An arginine on a loop between helices is the landmark of this site on the target, a cysteine methyltransferase. Beside it lie a glutamate, a helical face rich in leucines, and a second loop running proline, alanine, aspartate. The binder is a nanobody of 120 residues. Nothing here comes from a binding experiment: every structure and outcome is computed.

Target sequence: MDQLYFERSKRQLLRDALRPNEQRDLAFRRMILSIPSGKVSTYGAVAAAAGYPRYHRAVARLLRTDPADSLPWQRVLGAGGEIKLRGAAAKEQRARLKLEGVAFISGRVDMNQFEHILAPWQVYRTE

Starting nanobody: QVQLQESGGGLVQPGGSLRLSCAASGSISSLYRMGWYRQDPGKGRELVALIYSNGRTDYAGSVKGRFTISRDNAKNTVYLEMSSLKPEDTAVYYCNAIKIDSNLNVYAFWGQGTQVTVSS

Structure prediction before any mutation:
């Protein structure tokens, strides 16, 4: 009996129990959780690496609706290192990033230094 | 490792009401969502209603406005209030729970089902 094949088949069957938008959001969560402290990514890069290019707005929606601190939401920015949040949330995002050692240049994160390049979603990661 | 026990099914006339209950026990921390599915003989299970851990709800179009899903966190119990029942609501109703662990593995759990029959 191939134990690895059995475990991969079981995990695939259980993931198929999710609705299509739930499967997408799970992939987004996996990408966001992979961003190390002191590094950042963008809504578009998260969406693309998760296998859903053009779904950057769904990444933003996920981060608004998930419970506070369930994901490292502060590490996800707009293109070019822009903080897209407003008001108190923007101030909190900036403060959290500074505590992680992330630097800002002219109000944007220095993406040349701090951007984390996300590995694409792959089936083989479960082996 | 999650056990689900449905109750509250029965026979009711068209236009009537029923309340289904689903009590969850076992390793129930970090459940992602619970909900109700139903199944006619010879058909697959159809989604009826969902309630997510953040309180969001979703309904099949055929039951929207007639059914309400709710949760009592103290009792770890989910309810389906069914009103304005129609003969086409006749089915076995199954409680379902989805757990997503910290490694993002997905687990599905099902109850044994409770019969709802709507007939004159």
């Amino acid at each position: 009996m191939d134990q690895l094949y059995f475990e991969r088949s079981k995990r695939q069957l259980l993931r198929d129990a999710l609705r299509p938008n739930e499967q997408r959001d799970l992939a987004f969560r996996r990408m966001i959780l992979s961003i190390p402290s002191g590094k950042v990514s963008t809504y578009g890069a998260v969406a693309a690496a998760a296998g859903y290019p053009r779904y950057h707005r769904a990444v933003a929606r996920l981060l608004r609706t998930d419970p506070a601190d369930s994901l490292p939401w502060q590490r996800v920015l707009g293109a070019g290192g822009e903080i897209k949040l407003r008001g108190a949330a923007a101030k909190e995002q900036r403060a959290r990033l500074k505590l992680e050692g992330v630097a800002f240049i002219s109000g944007r994160v220095d993406m040349n230094q701090f951007e984390h390049i996300l590995a694409p979603w792959q089936v083989y990661r479960t082996e | 490792q999650v056990q689900l026990q449905e109750s509250g099914g029965g026979l009711v006339q068209p236009g009537g009401s029923l309340r289904l209950s689903c009590a969850a026990s076992g390793s129930i921390s970090s459940l992602y969502r619970m909900g109700w599915y139903r199944q006619d003989p010879g058909k697959g299970r159809e989604l009826v209603a969902l309630i997510y851990s953040n309180g969001r709800t979703d309904y099949a179009g055929s039951v929207k406005g007639r059914f309400t899903i709710s949760r009592d966190n103290a009792k770890n119990t989910v309810y389906l209030e069914m009103s304005s029942l129609k003969p086409e609501d006749t089915a076995v109703y199954y409680c379902n729970a989805i757990k997503i662990d910290s490694n993002l593995n997905v687990y599905a759990f099902w109850g044994q089902g409770t019969q709802v029959t709507v007939s004159s």

Numbering runs sequentially along each chain, without an antibody scheme. That arginine is the target's R19. At the start it forms a salt bridge with the binder's D58, hydrogen-bonds to Y52 and rests against L50, all in CDR2. Target E22 pairs with R33 of CDR1 and also meets Y32 and Y52. From CDR3, I100, L104 and V106 cover the target's L14, L18, L26, R29, R30 and L33. Each round alters the baseline, the best design so far, and all substitutions are in the binder.

## Round 1: L31->F

L31->F, in CDR1, scores above the starting design and becomes the baseline. Neither side chain keeps a lasting contact with the target, so the effect seems indirect. The nanobody settles differently: its Y32 now reaches target R29 and A68, and framework Y37 hydrogen-bonds to the backbone of target A17. In exchange, Y52 gives up its hydrogen bond to target E22, and L104 leaves target L26.

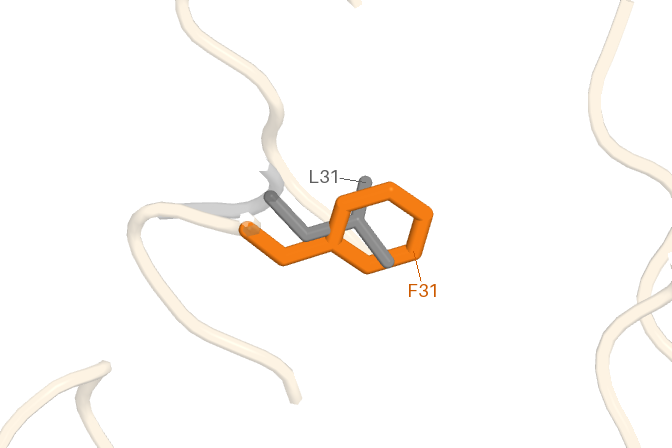
L31->F with the old binder overlaid on the new pose, the old side chain gray and the new one orange; target residues, blue in close-ups, are too distant to appear. The close-ups each come from a single predicted structure, whose polar contacts are dashed; only those that persist from model to model count as bonds in the text.

## Round 2: L104->Y

With L104->Y in CDR3, computed binding goes down sharply, and the leucine stays. It lies against R30, L33 and S34 on a target helix, whereas the tyrosine variant cannot be placed reliably. A longer, rigid ring with a polar tip may simply not fit where the leucine does.

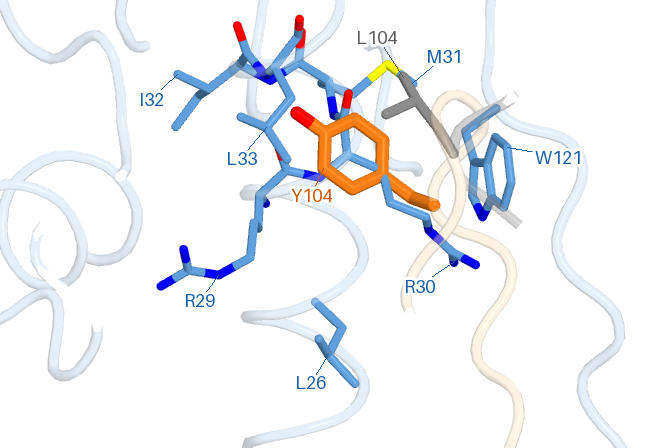
L104->Y overlaid on the baseline pose, near target L26, R29, R30 and L33.

## Round 3: Y52->R and N54->S

The CDR2 pair Y52->R and N54->S scores far below the baseline and is dropped. Y52 hydrogen-bonds to target R19 and leans on P67 and A68, while N54 hydrogen-bonds to the backbone of those last two residues. The variant has no dependable docking arrangement. Arginine could repel R19, and serine could be too short to reach the loop, but the two effects cannot be separated.

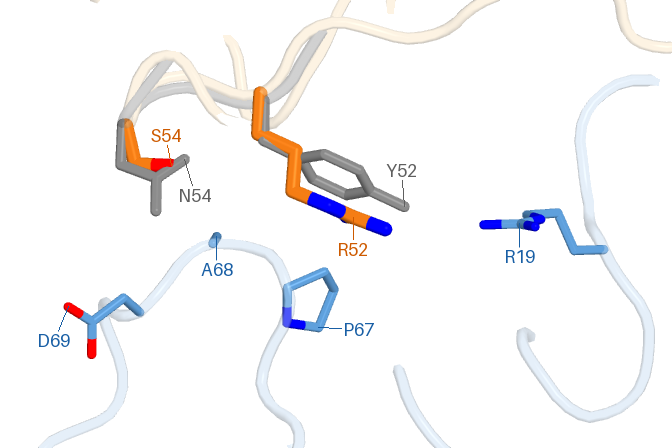
Y52->R and N54->S overlaid on the baseline pose, with target R19, P67, A68 and D69.

## Round 4: Y107->F

Y107->F leaves computed binding about level, so the baseline is unchanged. This CDR3 position holds no persistent target contact with either ring, and the tyrosine's hydroxyl appears dispensable.

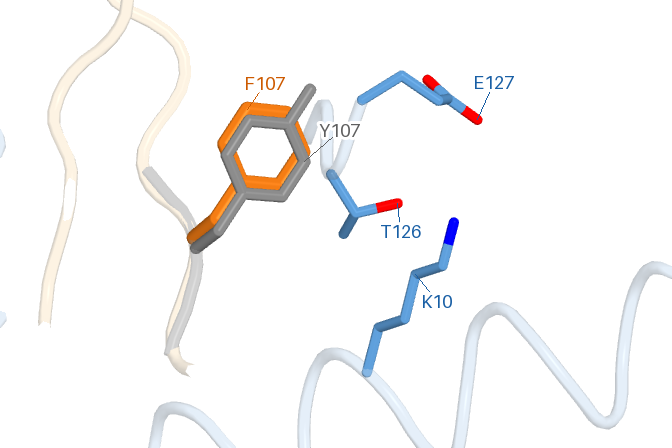
Y107->F, with target K10, T126 and E127.

## Round 5: R56->K and Y107->I

Together, R56->K and Y107->I score about even with the baseline, and neither is kept. In CDR2, lysine lies against target P67 just as arginine does, retaining a long chain and a positive charge. Position 107 still does not engage the target, and seems not to need a ring at all.

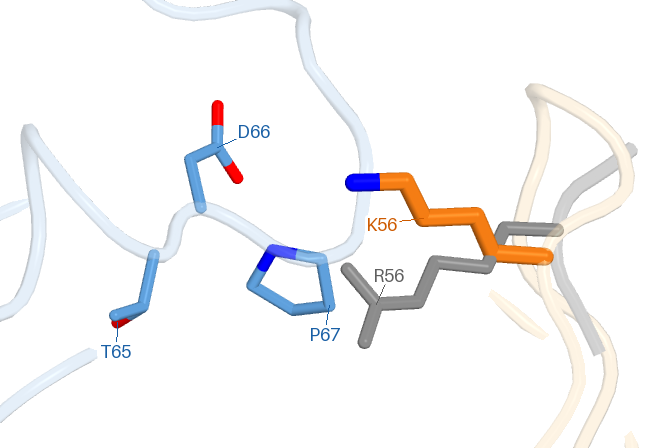
R56->K, with target T65, D66 and P67.

## Round 6: Y32->F and D58->L

Computed binding goes down with Y32->F and D58->L, and the baseline stands. In CDR1, Y32 rests on target L26, R29 and A68, but phenylalanine sits against E22 instead. Leucine at 58 cannot form the salt bridge and only grazes target R19. The nanobody repositions, so that Y37 loses target A17 and L50 loses R19, while Y52 regains its bond to E22. The missing charge pair is a plausible cause, though the missing hydroxyl may contribute.

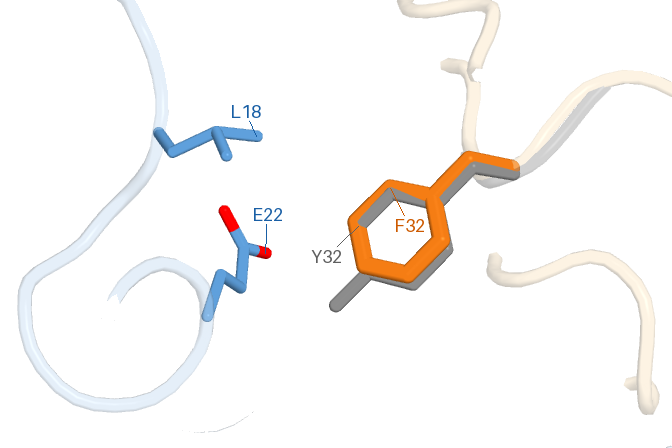
Y32->F with the old binder overlaid on the new pose, beside target L18 and E22.

## Round 7: N54->I

N54->I scores well below the baseline, a large loss, and is discarded. The asparagine hydrogen-bonds to the backbone of target P67 and A68; isoleucine merely brushes P67, and the neighboring Y52 loses A68. This stretch of target backbone seems to want a polar partner, which a branched hydrocarbon cannot supply.

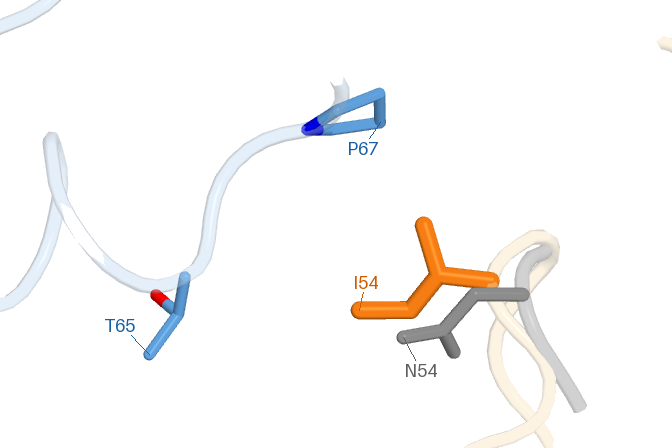
N54->I with the old binder overlaid on the new pose, beside target T65 and P67.

## Round 8: R33->F

R33->F sends computed binding steeply down, so the arginine remains. R33 forms a salt bridge with target E22 and hydrogen-bonds to the backbone of A17, at the price of sitting near the like-charged R19. With phenylalanine, no convincing complex emerges. Those polar interactions are evidently worth more than any relief from repulsion.

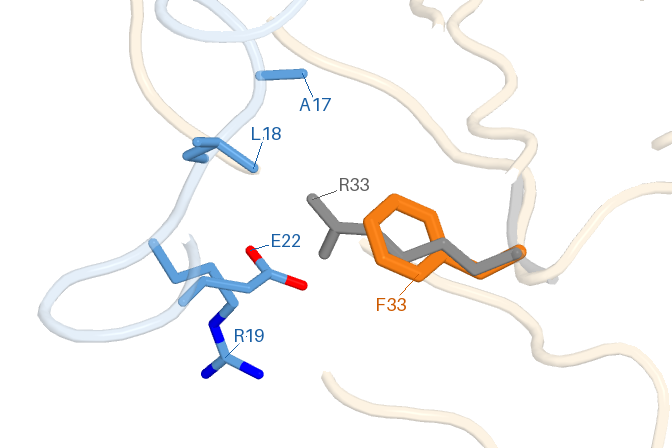
R33->F overlaid on the baseline pose, with target A17, L18, R19 and E22.

## Round 9: Y32->F and D58->N

Paired with D58->N, Y32->F scores below the baseline, and both are set aside. Asparagine has the shape of aspartate without its charge, and it hardly meets target R19. F32 again moves to target E22, and the nanobody reorients, taking Y37 off target A17 and L47 off R19. Polarity at 58 does not rescue the design, which suggests the charge matters. Because Y32->F accompanies both replacements of D58, however, that remains unproven.

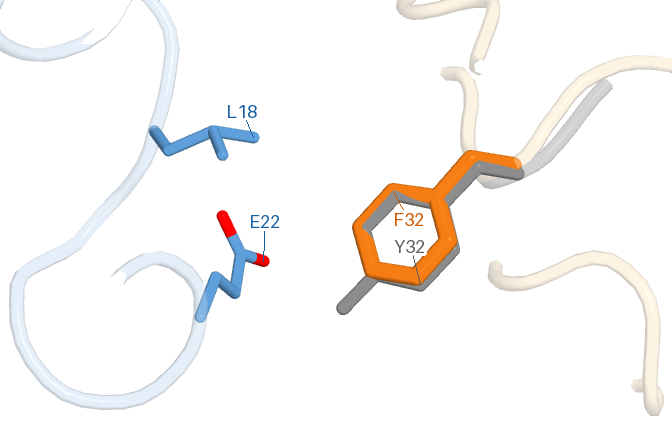
Y32->F from this pairing, with the old binder overlaid on the new pose, beside target L18 and E22.

## Round 10: I100->V

I100->V, in CDR3, scores far below the baseline and is not retained. Isoleucine only skims target L26 and R29, and valine skims L26 alone, which hardly explains so large a drop. Further away, the binder's Y32, Y52 and N54 all lose interactions with target A68, while Y32 and R33 settle against E22. The extra carbon may help seat the nanobody so that its other loops reach A68.

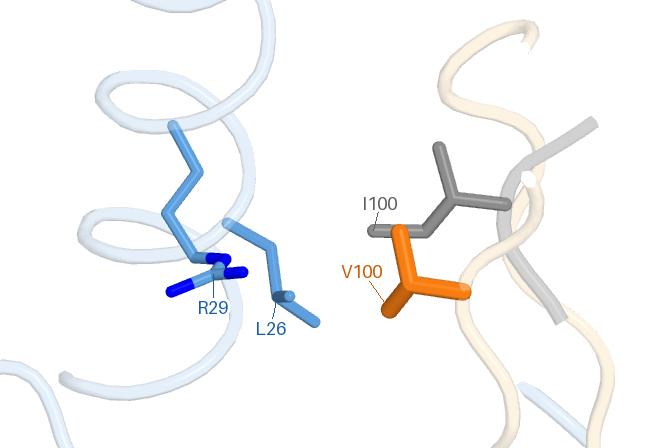
I100->V, with target L26 and R29.

## Round 11: Y32->I

On making Y32->I, computed binding goes down heavily, and tyrosine is kept. Its ring spans target L26 and R29 on the helix and A68 on the loop, whereas the isoleucine variant finds no trustworthy position. A shorter, branched side chain probably cannot bridge the two surfaces.

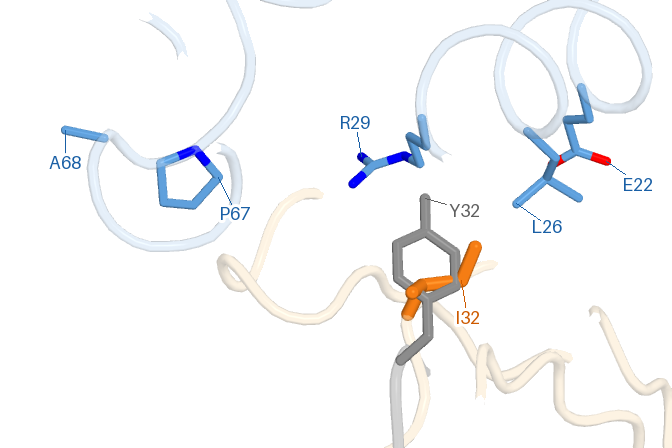
Y32->I, with target E22, L26, R29, P67 and A68.

## Round 12: R56->S and A108->G

R56->S with A108->G scores below the baseline, which stays in place. Both trim side chains that touch the target. Serine loses the arginine's contact with target P67, and in CDR3, glycine only just reaches target L14, where alanine meets both L13 and L14. The nanobody also moves: Y32 trades target R29 and A68 for E22, and Y37 loses its bond to A17. Either truncation could be responsible.

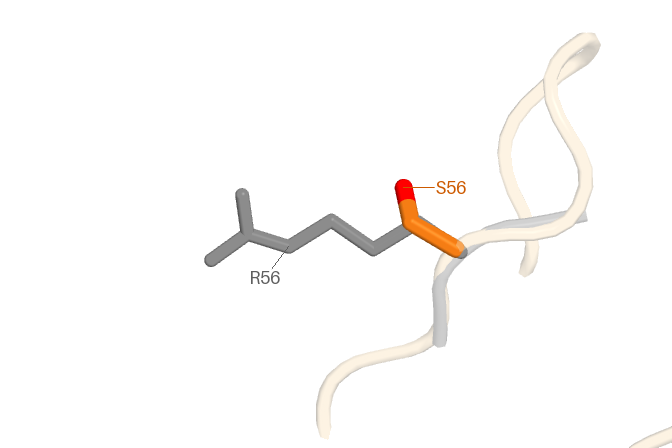
R56->S with the old binder overlaid on the new pose; no target residue is near enough to be drawn.

## Round 13: N54->K

N54->K brings computed binding up and is carried forward as the new baseline. In place of asparagine's hydrogen bonds to the backbone of target P67 and A68, lysine lies along A68 and bonds to the backbone of D69. The binder's R56 gains a backbone hydrogen bond with target T65, though Y52 loses A68. Unlike isoleucine, lysine can still donate a hydrogen bond, and it reaches further along the loop. Its charge may also suit the acidic D69, although no salt bridge appears.

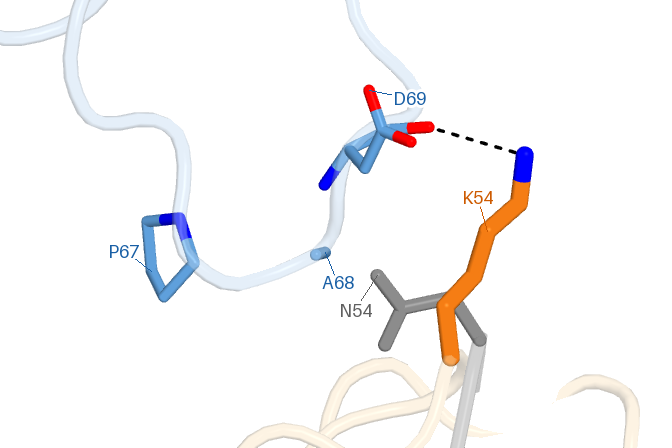
N54->K, with target P67, A68 and D69.

## Round 14: R33->H

R33->H scores far below the baseline and goes no further. The arginine's links to target E22 and the A17 backbone give way to a complex too uncertain to interpret. Histidine can hydrogen-bond, but it is shorter and mostly neutral. Taken with the phenylalanine result, this points to a need for both reach and positive charge.

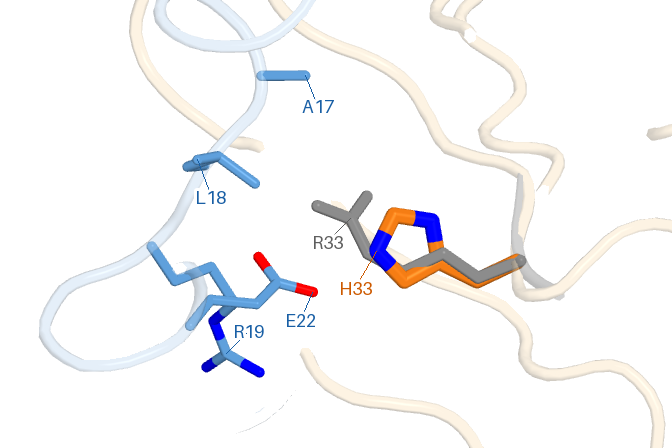
R33->H overlaid on the baseline pose, with target A17, L18, R19 and E22.

## Round 15: V106->I and A108->L

The CDR3 pair V106->I and A108->L scores above the baseline, and both are adopted. Position 106 moves from target L14 and R30 to L26, and position 108 from L14 to A17. Framework R45 now lies against target L13 and D16, and its backbone hydrogen-bonds to D16. Meanwhile, the binder's L47 leaves target R19, and R56 and W110 lose their bonds to the backbone of target T65 and L13, respectively. Larger aliphatic groups plausibly fit this nonpolar helical surface better, but neither substitution can be credited alone.

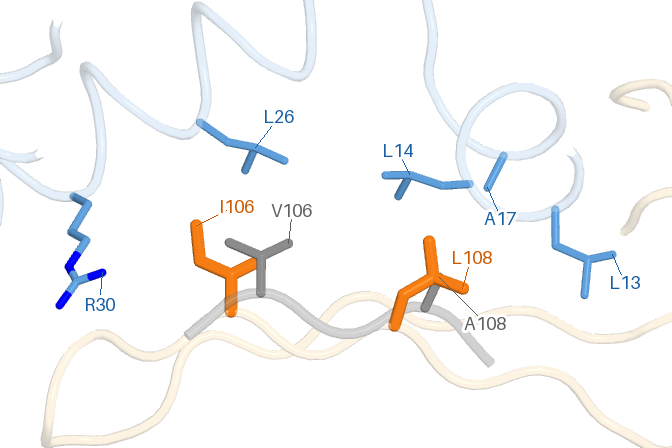
V106->I and A108->L, with target L13, L14, A17, L26 and R30.

## Round 16: K54->D

Computed binding goes down a long way with K54->D, so lysine stays. K54 rests against target D69 and hydrogen-bonds to its backbone; the aspartate variant cannot be docked with any certainty. Like isoleucine, aspartate lacks a side-chain donor, and it would also bring a negative charge toward D69.

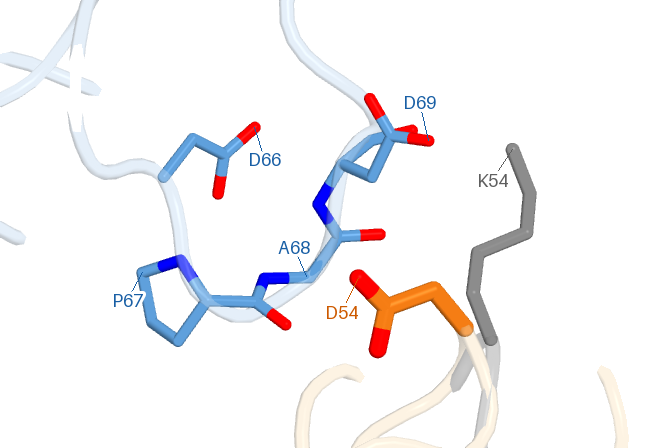
K54->D overlaid on the baseline pose, with target D66, P67, A68 and D69.

## Round 17: Y52->L

Y52->L scores far below the baseline and is not taken up. Tyrosine hydrogen-bonds to target R19 while lying against P67 and A68, and without it the model finds no reliable fit. Leucine offers neither the hydroxyl nor the flat ring. Arginine, tried earlier alongside N54->S, lacks both too, so the combination may be what lets this residue link the two target loops.

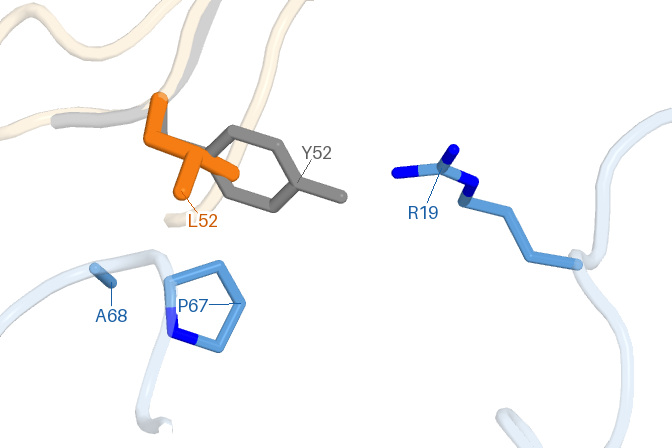
Y52->L overlaid on the baseline pose, with target R19, P67 and A68.

## What this target wants

The best design is the one from round 15, carrying L31->F, N54->K, V106->I and A108->L. It scores far above the start, and its interface is predicted with confidence.

Final nanobody: QVQLQESGGGLVQPGGSLRLSCAASGSISSFYRMGWYRQDPGKGRELVALIYSKGRTDYAGSVKGRFTISRDNAKNTVYLEMSSLKPEDTAVYYCNAIKIDSNLNIYLFWGQGTQVTVSS

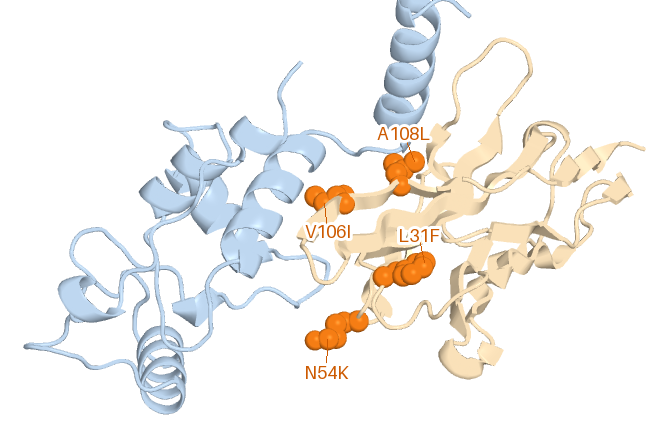
The final complex, with the target pale blue, the binder pale orange and the side chains that differ from the start as orange spheres.

The predictions favor complementary charges at the center of the site: binder R33 against target E22 and, less firmly established, binder D58 against target R19. They favor tyrosines at binder positions 32 and 52, which link the target's P67–A68 loop to the helix and to R19, respectively. Position 54 does best with a hydrogen-bond donor for that loop's backbone, lysine more than asparagine, and a long side chain at 56 maintains contact with target P67.

Along the target's helices, the predictions favor aliphatic CDR3 residues: I100, L104, and the pair I106 and L108. Framework Y37, R45 and W110 complete the interface around target L13, D16 and A17, though they are never varied. Phenylalanine at 31 appears to help indirectly, and position 107 tolerates the changes tried.

On these predictions, the things to avoid in the binder are replacing R33 with a neutral ring, removing the ring at 32 or 52, placing an acid or a branched hydrocarbon at 54, shortening I100, and putting tyrosine at 104.